Interviewer: What is the target?

Designer: A response regulator transcription factor from Adlercreutzia, possibly just one domain of it. All the structures and binding outcomes here are a model's predictions, not measurements.

Interviewer: The target sequence is: MAAVAVIAIVTLLVLNKREIDERWGLAFLGKRATEEDERSRLAHRCAEVATRGRLTPREGEVLELLAEGKSLSGVASELIIAEGTAKAHTRHIYEKLGINTRQELLDLLMAES

The starting nanobody is: QVQLQESGGGLVQAGGSLRLSCKASGIIVSKNRMTWYRQAPGKERELVALINSNGNIQTVDSVKGRFTISRDNVQNTVYLEMNNLKPEDTAVYYCNALDLYRLTDYWGQGTQVTVSS

Predicted complex (target, then binder):
């Protein structure tokens, strides 16, 4: 009597756990795939904008970091350059792209072809 | 529909000057990046000069100081002033408009510039 009840409880817990893991695993994979698709789309957009905007390779790297939301200090840290250098690259990007503000940059990167 | 029509090409002696025009319709030149390209026989098309929508200008080193790009927003026209022309400037010159938001560009049919020595 007691051993049968214990087996039944353990079996029920195992079945519920497996069903929960499958549901949460599928939701996690779907969320991860959506985020990777969006990151890939943004990276592709940055590459196209950099090419069409005739950015230097370094300016293209700065553009991508700005698109990811990094500050000038974050860009400088990531590329191991001075903040003044990162600021100069950002100004040159804006000049070459014909924009004046960060909002215009985001609008350019989020626009669909 | 977008159309770009170049004019002002022709035959000129070395050291001479020409002004190319690119009349646009279907787009606004002040809202696009406007570029002059050229292609010499047997060579790849190369950028000469551009003006961005914000007025920023880029010019290749080989023509810097001799060629000047400008635009007239009322006439919806882009110009290339070419001074001190050299035989190596001989090419078909093309006007290009690029909408950076749509990543779509448009081309004119080109105008021939021939510089004799």
């Amino acid at each position: 009597m007691a051993a049968v009840a214990v087996i039944a409880i353990v079996t029920l817990l195992v079945l519920n756990k497996r069903e929960i893991d499958e549901r949460w695993g599928l939701a996690f994979l779907g969320k991860r795939a959506t985020e990777e698709d969006e990151r890939s789309r943004l990276a592709h957009r940055c590459a196209e904008v950099a090419t069409r905007g005739r950015l230097t390779p370094r300016e293209g790297e700065v553009l991508e970091l700005l698109a990811e939301g990094k500050s000038l200090s974050g860009v400088a840290s990531e590329l191991i350059i001075a903040e003044g250098t990162a600021k100069a690259h950002t100004r040159h990007i804006y000049e070459k792209l014909g924009i004046n503000t960060r909002q215009e940059l985001l609008d350019l990167l989020m626009a669909e072809s | 529909q977008v159309q770009l029509q170049e004019s002002g090409g022709g035959l000129v002696q070395a050291g001479g000057s020409l002004r190319l025009s690119c009349k646009a319709s279907g787009i606004i030149v002040s809202k696009n990046r406007m570029t002059w390209y050229r292609q010499a026989p047997g060579k790849e098309r190369e950028l000469v000069a551009l003006i961005n929508s914000n007025g920023n200008i880029q010019t290749v080193d080989s023509v810097k100081g001799r060629f000047t790009i400008s635009r007239d927003n009322v006439q919806n026209t882009v110009y290339l002033e070419m001074n001190n022309l050299k035989p190596e400037d001989t090419a078909v010159y093309y006007c290009n408009a690029l909408d950076l938001y749509r990543l779509t560009d448009y081309w004119g049919q080109g105008t021939q510039v021939t510089v004799s020595s």

Where is the site?

Designer: Numbering each chain sequentially, it covers the target's helical stretches Arg45 to Gly53, Glu95 to Leu97 and Glu104 to Leu108, plus neighbouring loops. Every swap is in the binder, and each mutant is built on and compared with the incumbent, the best design so far.

Interviewer: What does Asn54Asp do in CDR2?

Designer: Predicted affinity falls sharply. Asn54 rests against the target's Gly98, and the mutant has no reliable pose. Aspartate keeps the shape but trades a hydrogen-bond donor for a negative charge, probably unwelcome near the target's Glu95.

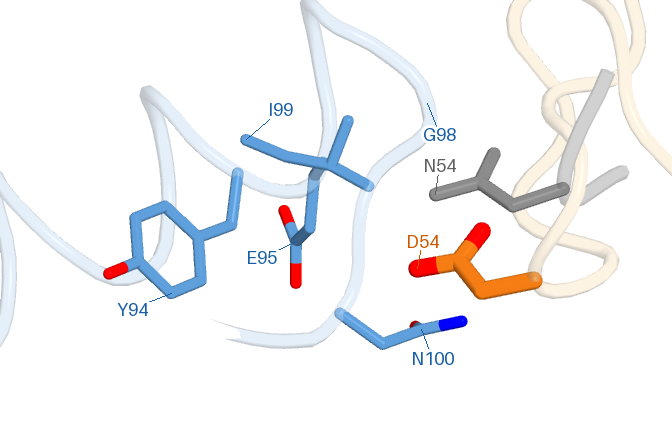
Asn54Asp near target Glu95, Gly98 and Asn100, with the old side chain gray, the new one orange and target residues blue. Only one of the repeated predictions is pictured each time, with dashes for its possible hydrogen bonds; the discussion ignores those that don't recur across predictions.

Interviewer: And Leu103Val, in CDR3?

Designer: It ranks far worse. Leu103 lies against the target's Arg45, Glu48 and Arg52, and its backbone hydrogen-bonds to Arg52. Valine gives no convincing complex, perhaps because it is too short to cover those side chains.

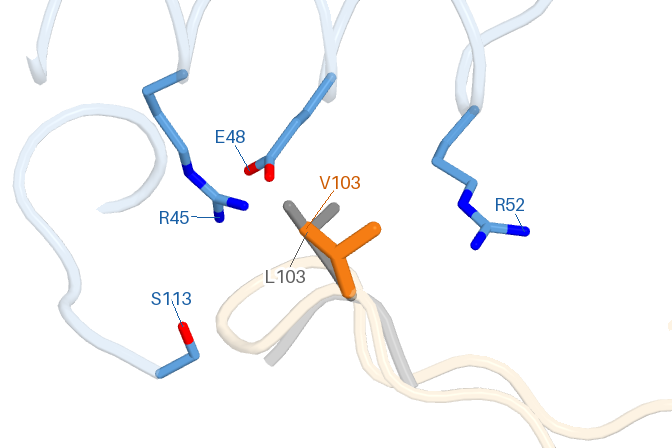
Leu103Val beside target Arg45, Glu48 and Arg52.

Interviewer: How about Arg33Asn with Asn52Asp?

Designer: Predicted binding is much weaker, with no dependable pose. In CDR1, Arg33 hydrogen-bonds to the target's Arg52 backbone and touches its Arg54. In CDR2, Asn52 bonds to the backbone of target Glu95 and Lys96. Aspartate cannot donate to backbone carbonyls, but either swap could be responsible.

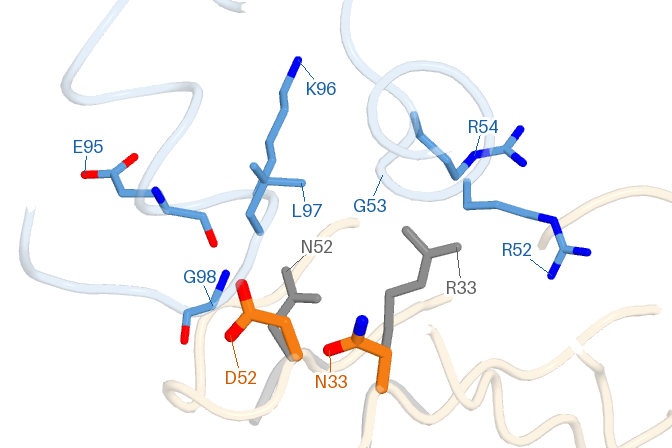
Arg33Asn and Asn52Asp overlaid on the earlier pose, near target Arg52, Arg54, Glu95 and Lys96.

Interviewer: What about Arg33Phe with Arg102Gln?

Designer: This ranks better and becomes the incumbent. Phe33 gives up arginine's contacts to sit on the target's Leu97, a natural hydrophobic pairing. In CDR3, Gln102 hydrogen-bonds to the target's Glu112 backbone, which Arg102 only grazed. Binder Asn54 also gains a bond to target Asn100, and binder Leu100 reaches target Leu108. This mutant alone cannot apportion the credit.

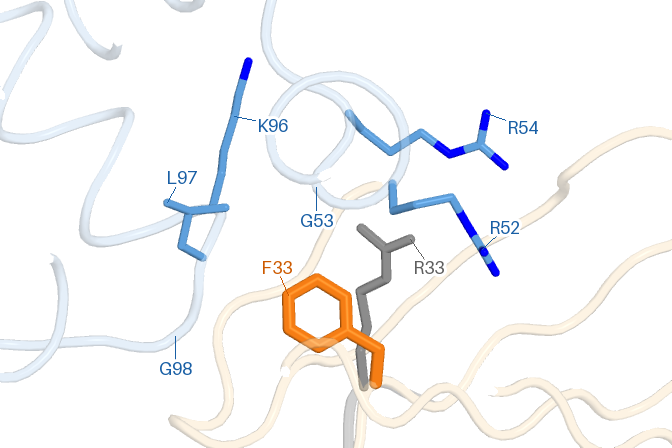
Arg33Phe near target Arg52, Arg54 and Leu97.

Interviewer: Tyr101Trp and Asp105Val together, both in CDR3?

Designer: They are predicted to diminish binding greatly, leaving the placement uncertain. Tyr101 lies across the target's Asp107, Leu108 and Ala111, with its backbone bonded to Arg45, while Asp105 forms a salt bridge with target Arg52. Tryptophan may be too bulky, and valine cannot pair with a charge; the effects are inseparable here.

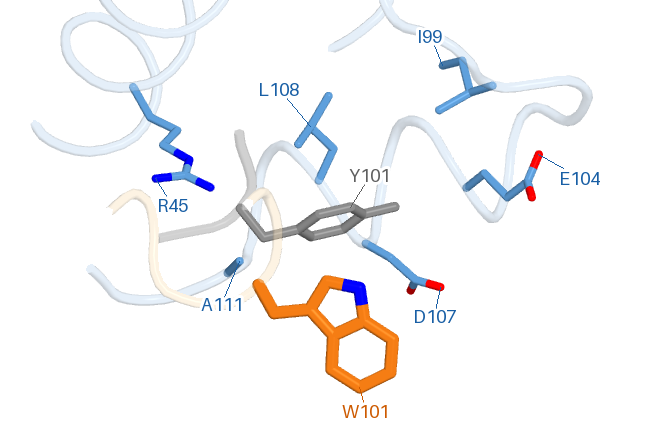
Tyr101Trp overlaid on the earlier pose, near target Arg45, Asp107, Leu108 and Ala111.

Interviewer: And Tyr101Leu alone?

Designer: It ranks far worse, without a trustworthy pose. Leucine is hydrophobic, but presumably cannot reproduce the ring's broad, flat contact with that patch.

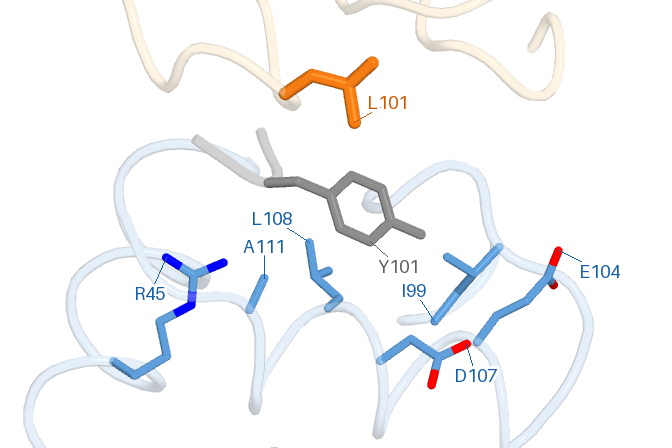
Tyr101Leu overlaid on the earlier pose, near target Asp107, Leu108 and Ala111.

Interviewer: What happens with Ser53Thr in CDR2?

Designer: Predicted affinity rises, making this the incumbent. Both residues hydrogen-bond to the target's Gly98 backbone, so the contacts don't explain the gain. The added methyl might steady the loop.

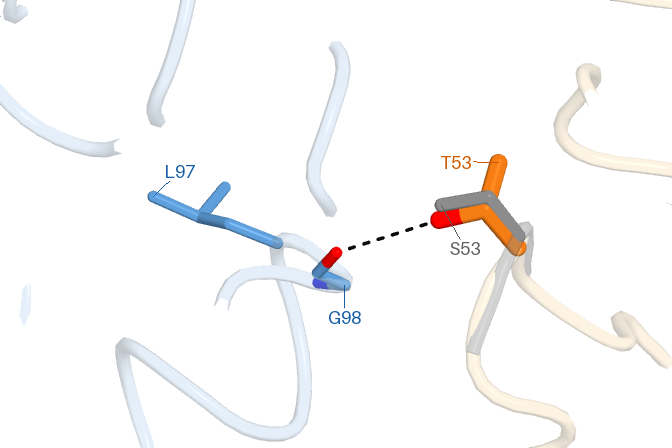
Ser53Thr beside target Leu97 and Gly98.

Interviewer: And Thr53Glu?

Designer: Predicted binding is far weaker, and no clear pose emerges. The bond to target Gly98 probably needs a short hydroxyl donor, whereas glutamate is longer and charged.

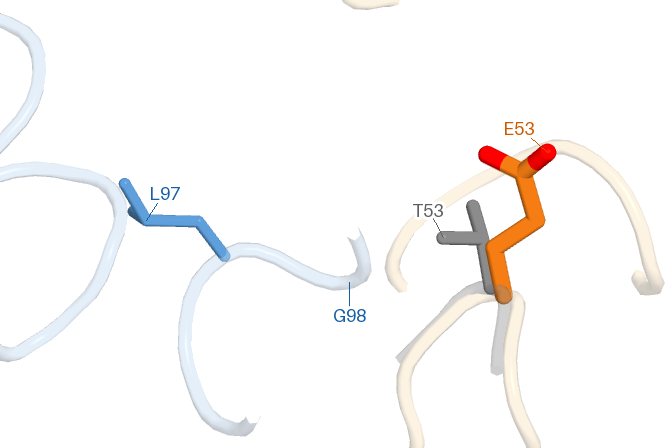
Thr53Glu overlaid on the earlier pose, beside target Leu97 and Gly98.

Interviewer: How does Gln58Asn fare, also in CDR2?

Designer: It ranks much worse, with no settled complex. Gln58 only brushes the target's Gly53, Arg54 and Lys96, so its contacts don't account for such a cost from a slightly shorter amide.

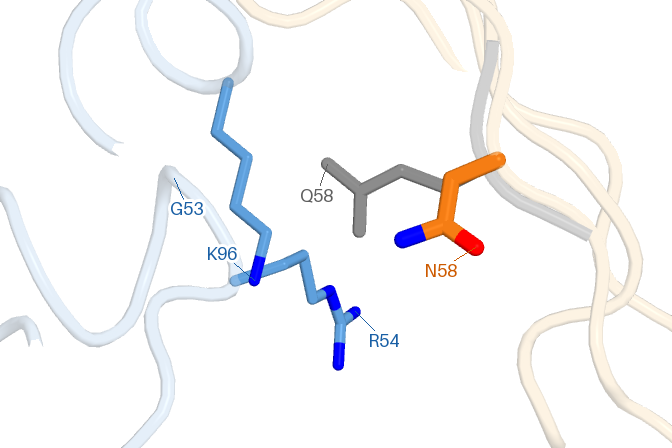
Gln58Asn overlaid on the earlier pose, near target Gly53, Arg54 and Lys96.

Interviewer: What of Leu100Val, in CDR3?

Designer: Predicted affinity falls steeply. Leu100 nestles among the target's Arg52, Leu97 and Leu108. Valine yields no reliable pose, suggesting that this hydrophobic spot demands reach as well as a nonpolar side chain.

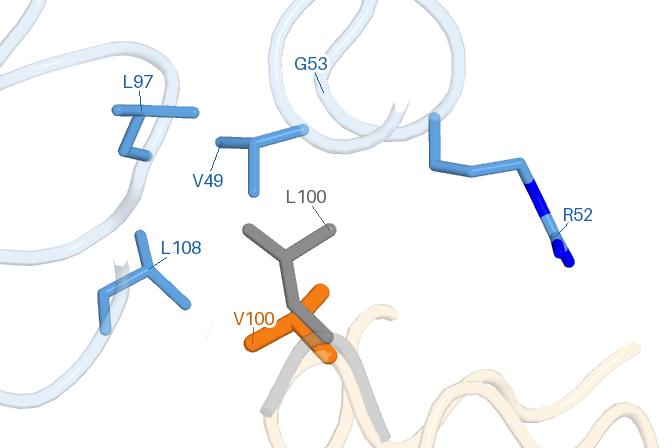
Leu100Val overlaid on the earlier pose, among target Arg52, Leu97 and Leu108.

Interviewer: Leu98Phe with Tyr101Val, in the same loop?

Designer: The pair ranks worse. Phe98 keeps leucine's contact with target Arg52 and adds Glu48. Val101 retains the backbone bond to target Arg45 but loses the ring's packing, a plausible cost, though neither swap is isolated. Elsewhere, binder Gln58 engages target Gly53 and Arg54, and binder Leu100 trades target Arg52 for Val49. Binder Asn54 loses its bond to target Asn100, and binder Asn56 its packing on target Glu95.

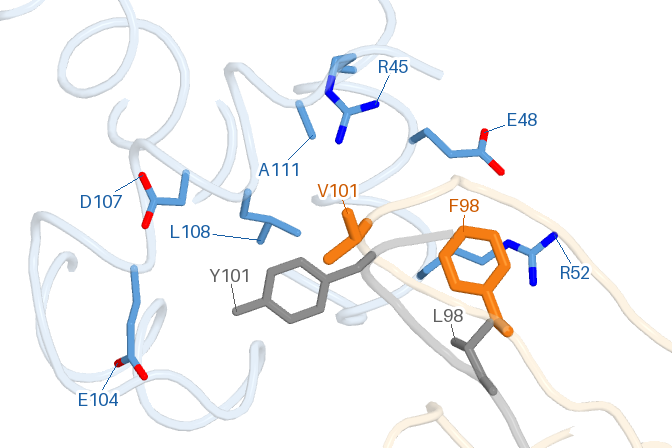
Leu98Phe and Tyr101Val near target Arg45, Glu48, Arg52 and Leu108.

Interviewer: What does the reversal Gln102Arg do?

Designer: It is predicted to boost binding, and becomes the incumbent. By now Gln102 only skims the target's Glu112 and Ser113, and arginine just skims Ser113, so contacts offer no explanation. The result does suggest that Phe33 drove the earlier paired gain.

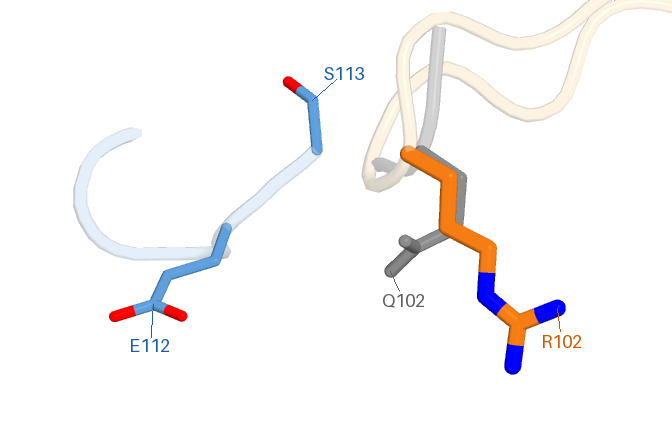
Gln102Arg near target Glu112 and Ser113.

Interviewer: And Phe33His?

Designer: Predicted binding is weaker. Histidine still sits on target Leu97 and adds a hydrogen bond to its backbone, but binder Asn52 and Asn54 lose their bonds to the backbone of target Lys96 and Gly98, respectively. A nonpolar ring seems to support that network better.

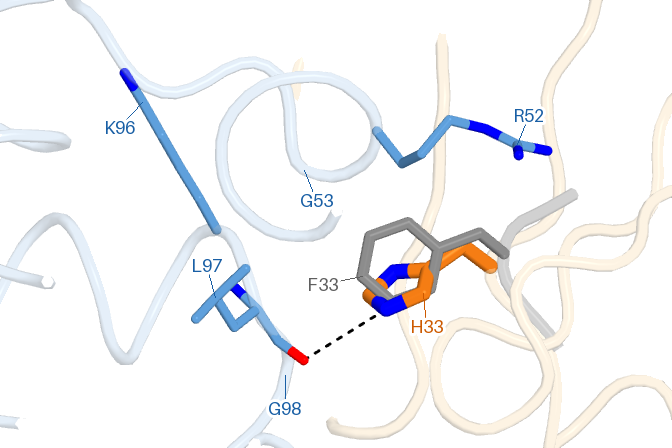
Phe33His near target Lys96, Leu97 and Gly98.

Interviewer: How about Leu100Asp?

Designer: It ranks far worse and finds no convincing pose. Although target Arg52 is nearby, aspartate is short, like valine, and would probably bury a charge against target Leu97 and Leu108.

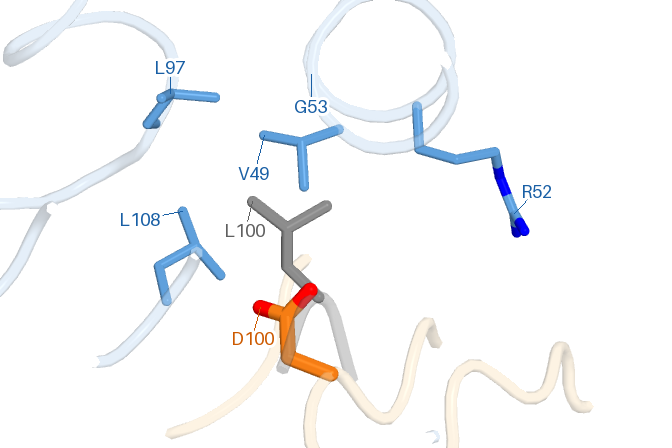
Leu100Asp overlaid on the earlier pose, among target Arg52, Leu97 and Leu108.

Interviewer: Phe33Ile with Asp105Glu?

Designer: Predicted affinity falls a long way. Ile33 loses the packing on target Leu97 and merely grazes Lys96, while Glu105 preserves the salt bridge to target Arg52. Binder Asn52 gains contact with target Gly98, and binder Leu100 a backbone bond to target Arg45. The missing ring is a likely cause, but the longer acid may contribute.

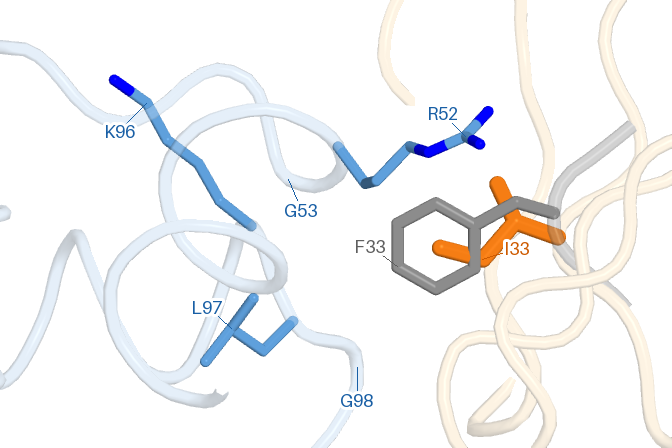
Phe33Ile near target Lys96 and Leu97.

Interviewer: What about Asp105Ser?

Designer: That is predicted to diminish binding severely, leaving no dependable pose. Neutral serine cannot form the salt bridge with target Arg52, which suggests the charge matters.

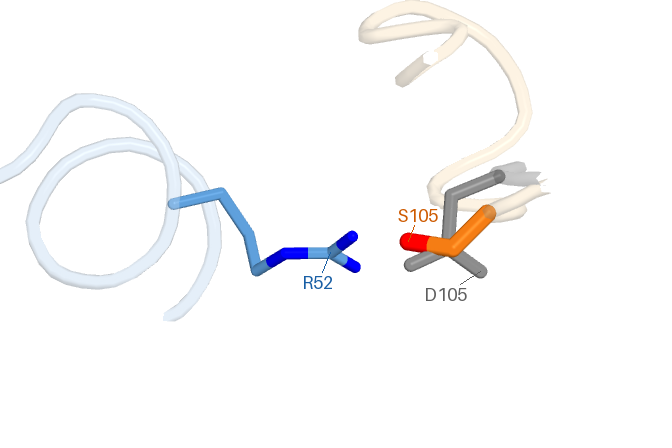
Asp105Ser overlaid on the earlier pose, beside target Arg52.

Interviewer: And Tyr101Pro with Arg102Gln?

Designer: The mutant ranks far worse. Neither new residue holds a steady contact, and binder Leu100 comes off target Leu97. Proline removes the aromatic ring and the backbone NH and constrains the loop, so it probably does most of the harm, though glutamine already ranks below arginine at 102.

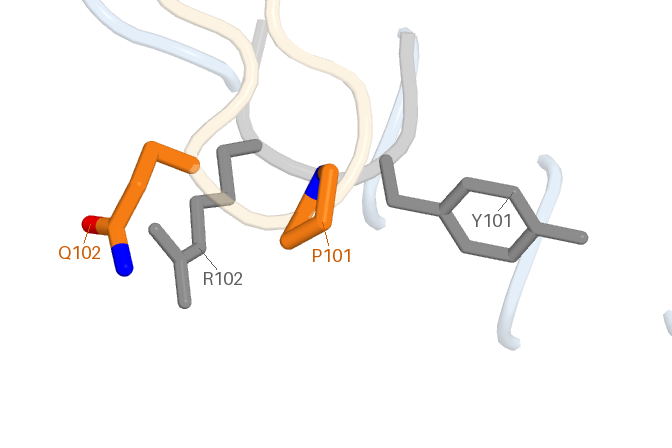
Tyr101Pro and Arg102Gln, with the old binder overlaid on the new pose and no target residue close enough to draw.

Interviewer: Which design comes out on top?

Designer: The one carrying Arg33Phe and Ser53Thr, with Arg102 restored. It ranks far better than the start, and its predicted interface is confident.

Its sequence is: QVQLQESGGGLVQAGGSLRLSCKASGIIVSKNFMTWYRQAPGKERELVALINTNGNIQTVDSVKGRFTISRDNVQNTVYLEMNNLKPEDTAVYYCNALDLYRLTDYWGQGTQVTVSS

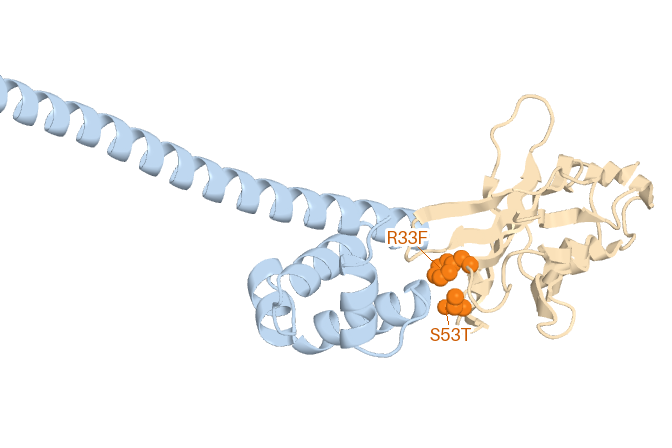
The final complex, with the target pale blue, the binder pale orange and the changed side chains, Phe33 and Thr53, as orange spheres.

Interviewer: So what does this target want from a binder?

Designer: The predictions favor hydrophobic side chains of the right shape: binder Phe33 on target Leu97, Leu100 against target Arg52, Leu97 and Leu108, Tyr101 across target Asp107, Leu108 and Ala111, and Leu103 on target Arg45 and Glu48. Target Arg52 also takes packing from binder Leu98 and a salt bridge from Asp105, while framework Leu47 rests on target Arg54.

In CDR2, they favor small, neutral hydrogen bonders, with Asn52, Thr53, Asn54 and Asn56 meeting the target backbone from Glu95 to Gly98. They also prefer the binder's Gln58 and Arg102, despite their scant contact. They argue against acids in that CDR2 cluster or at binder position 100, shortening Leu100 or Leu103, replacing the Phe33 or Tyr101 rings, and removing the charge of Asp105.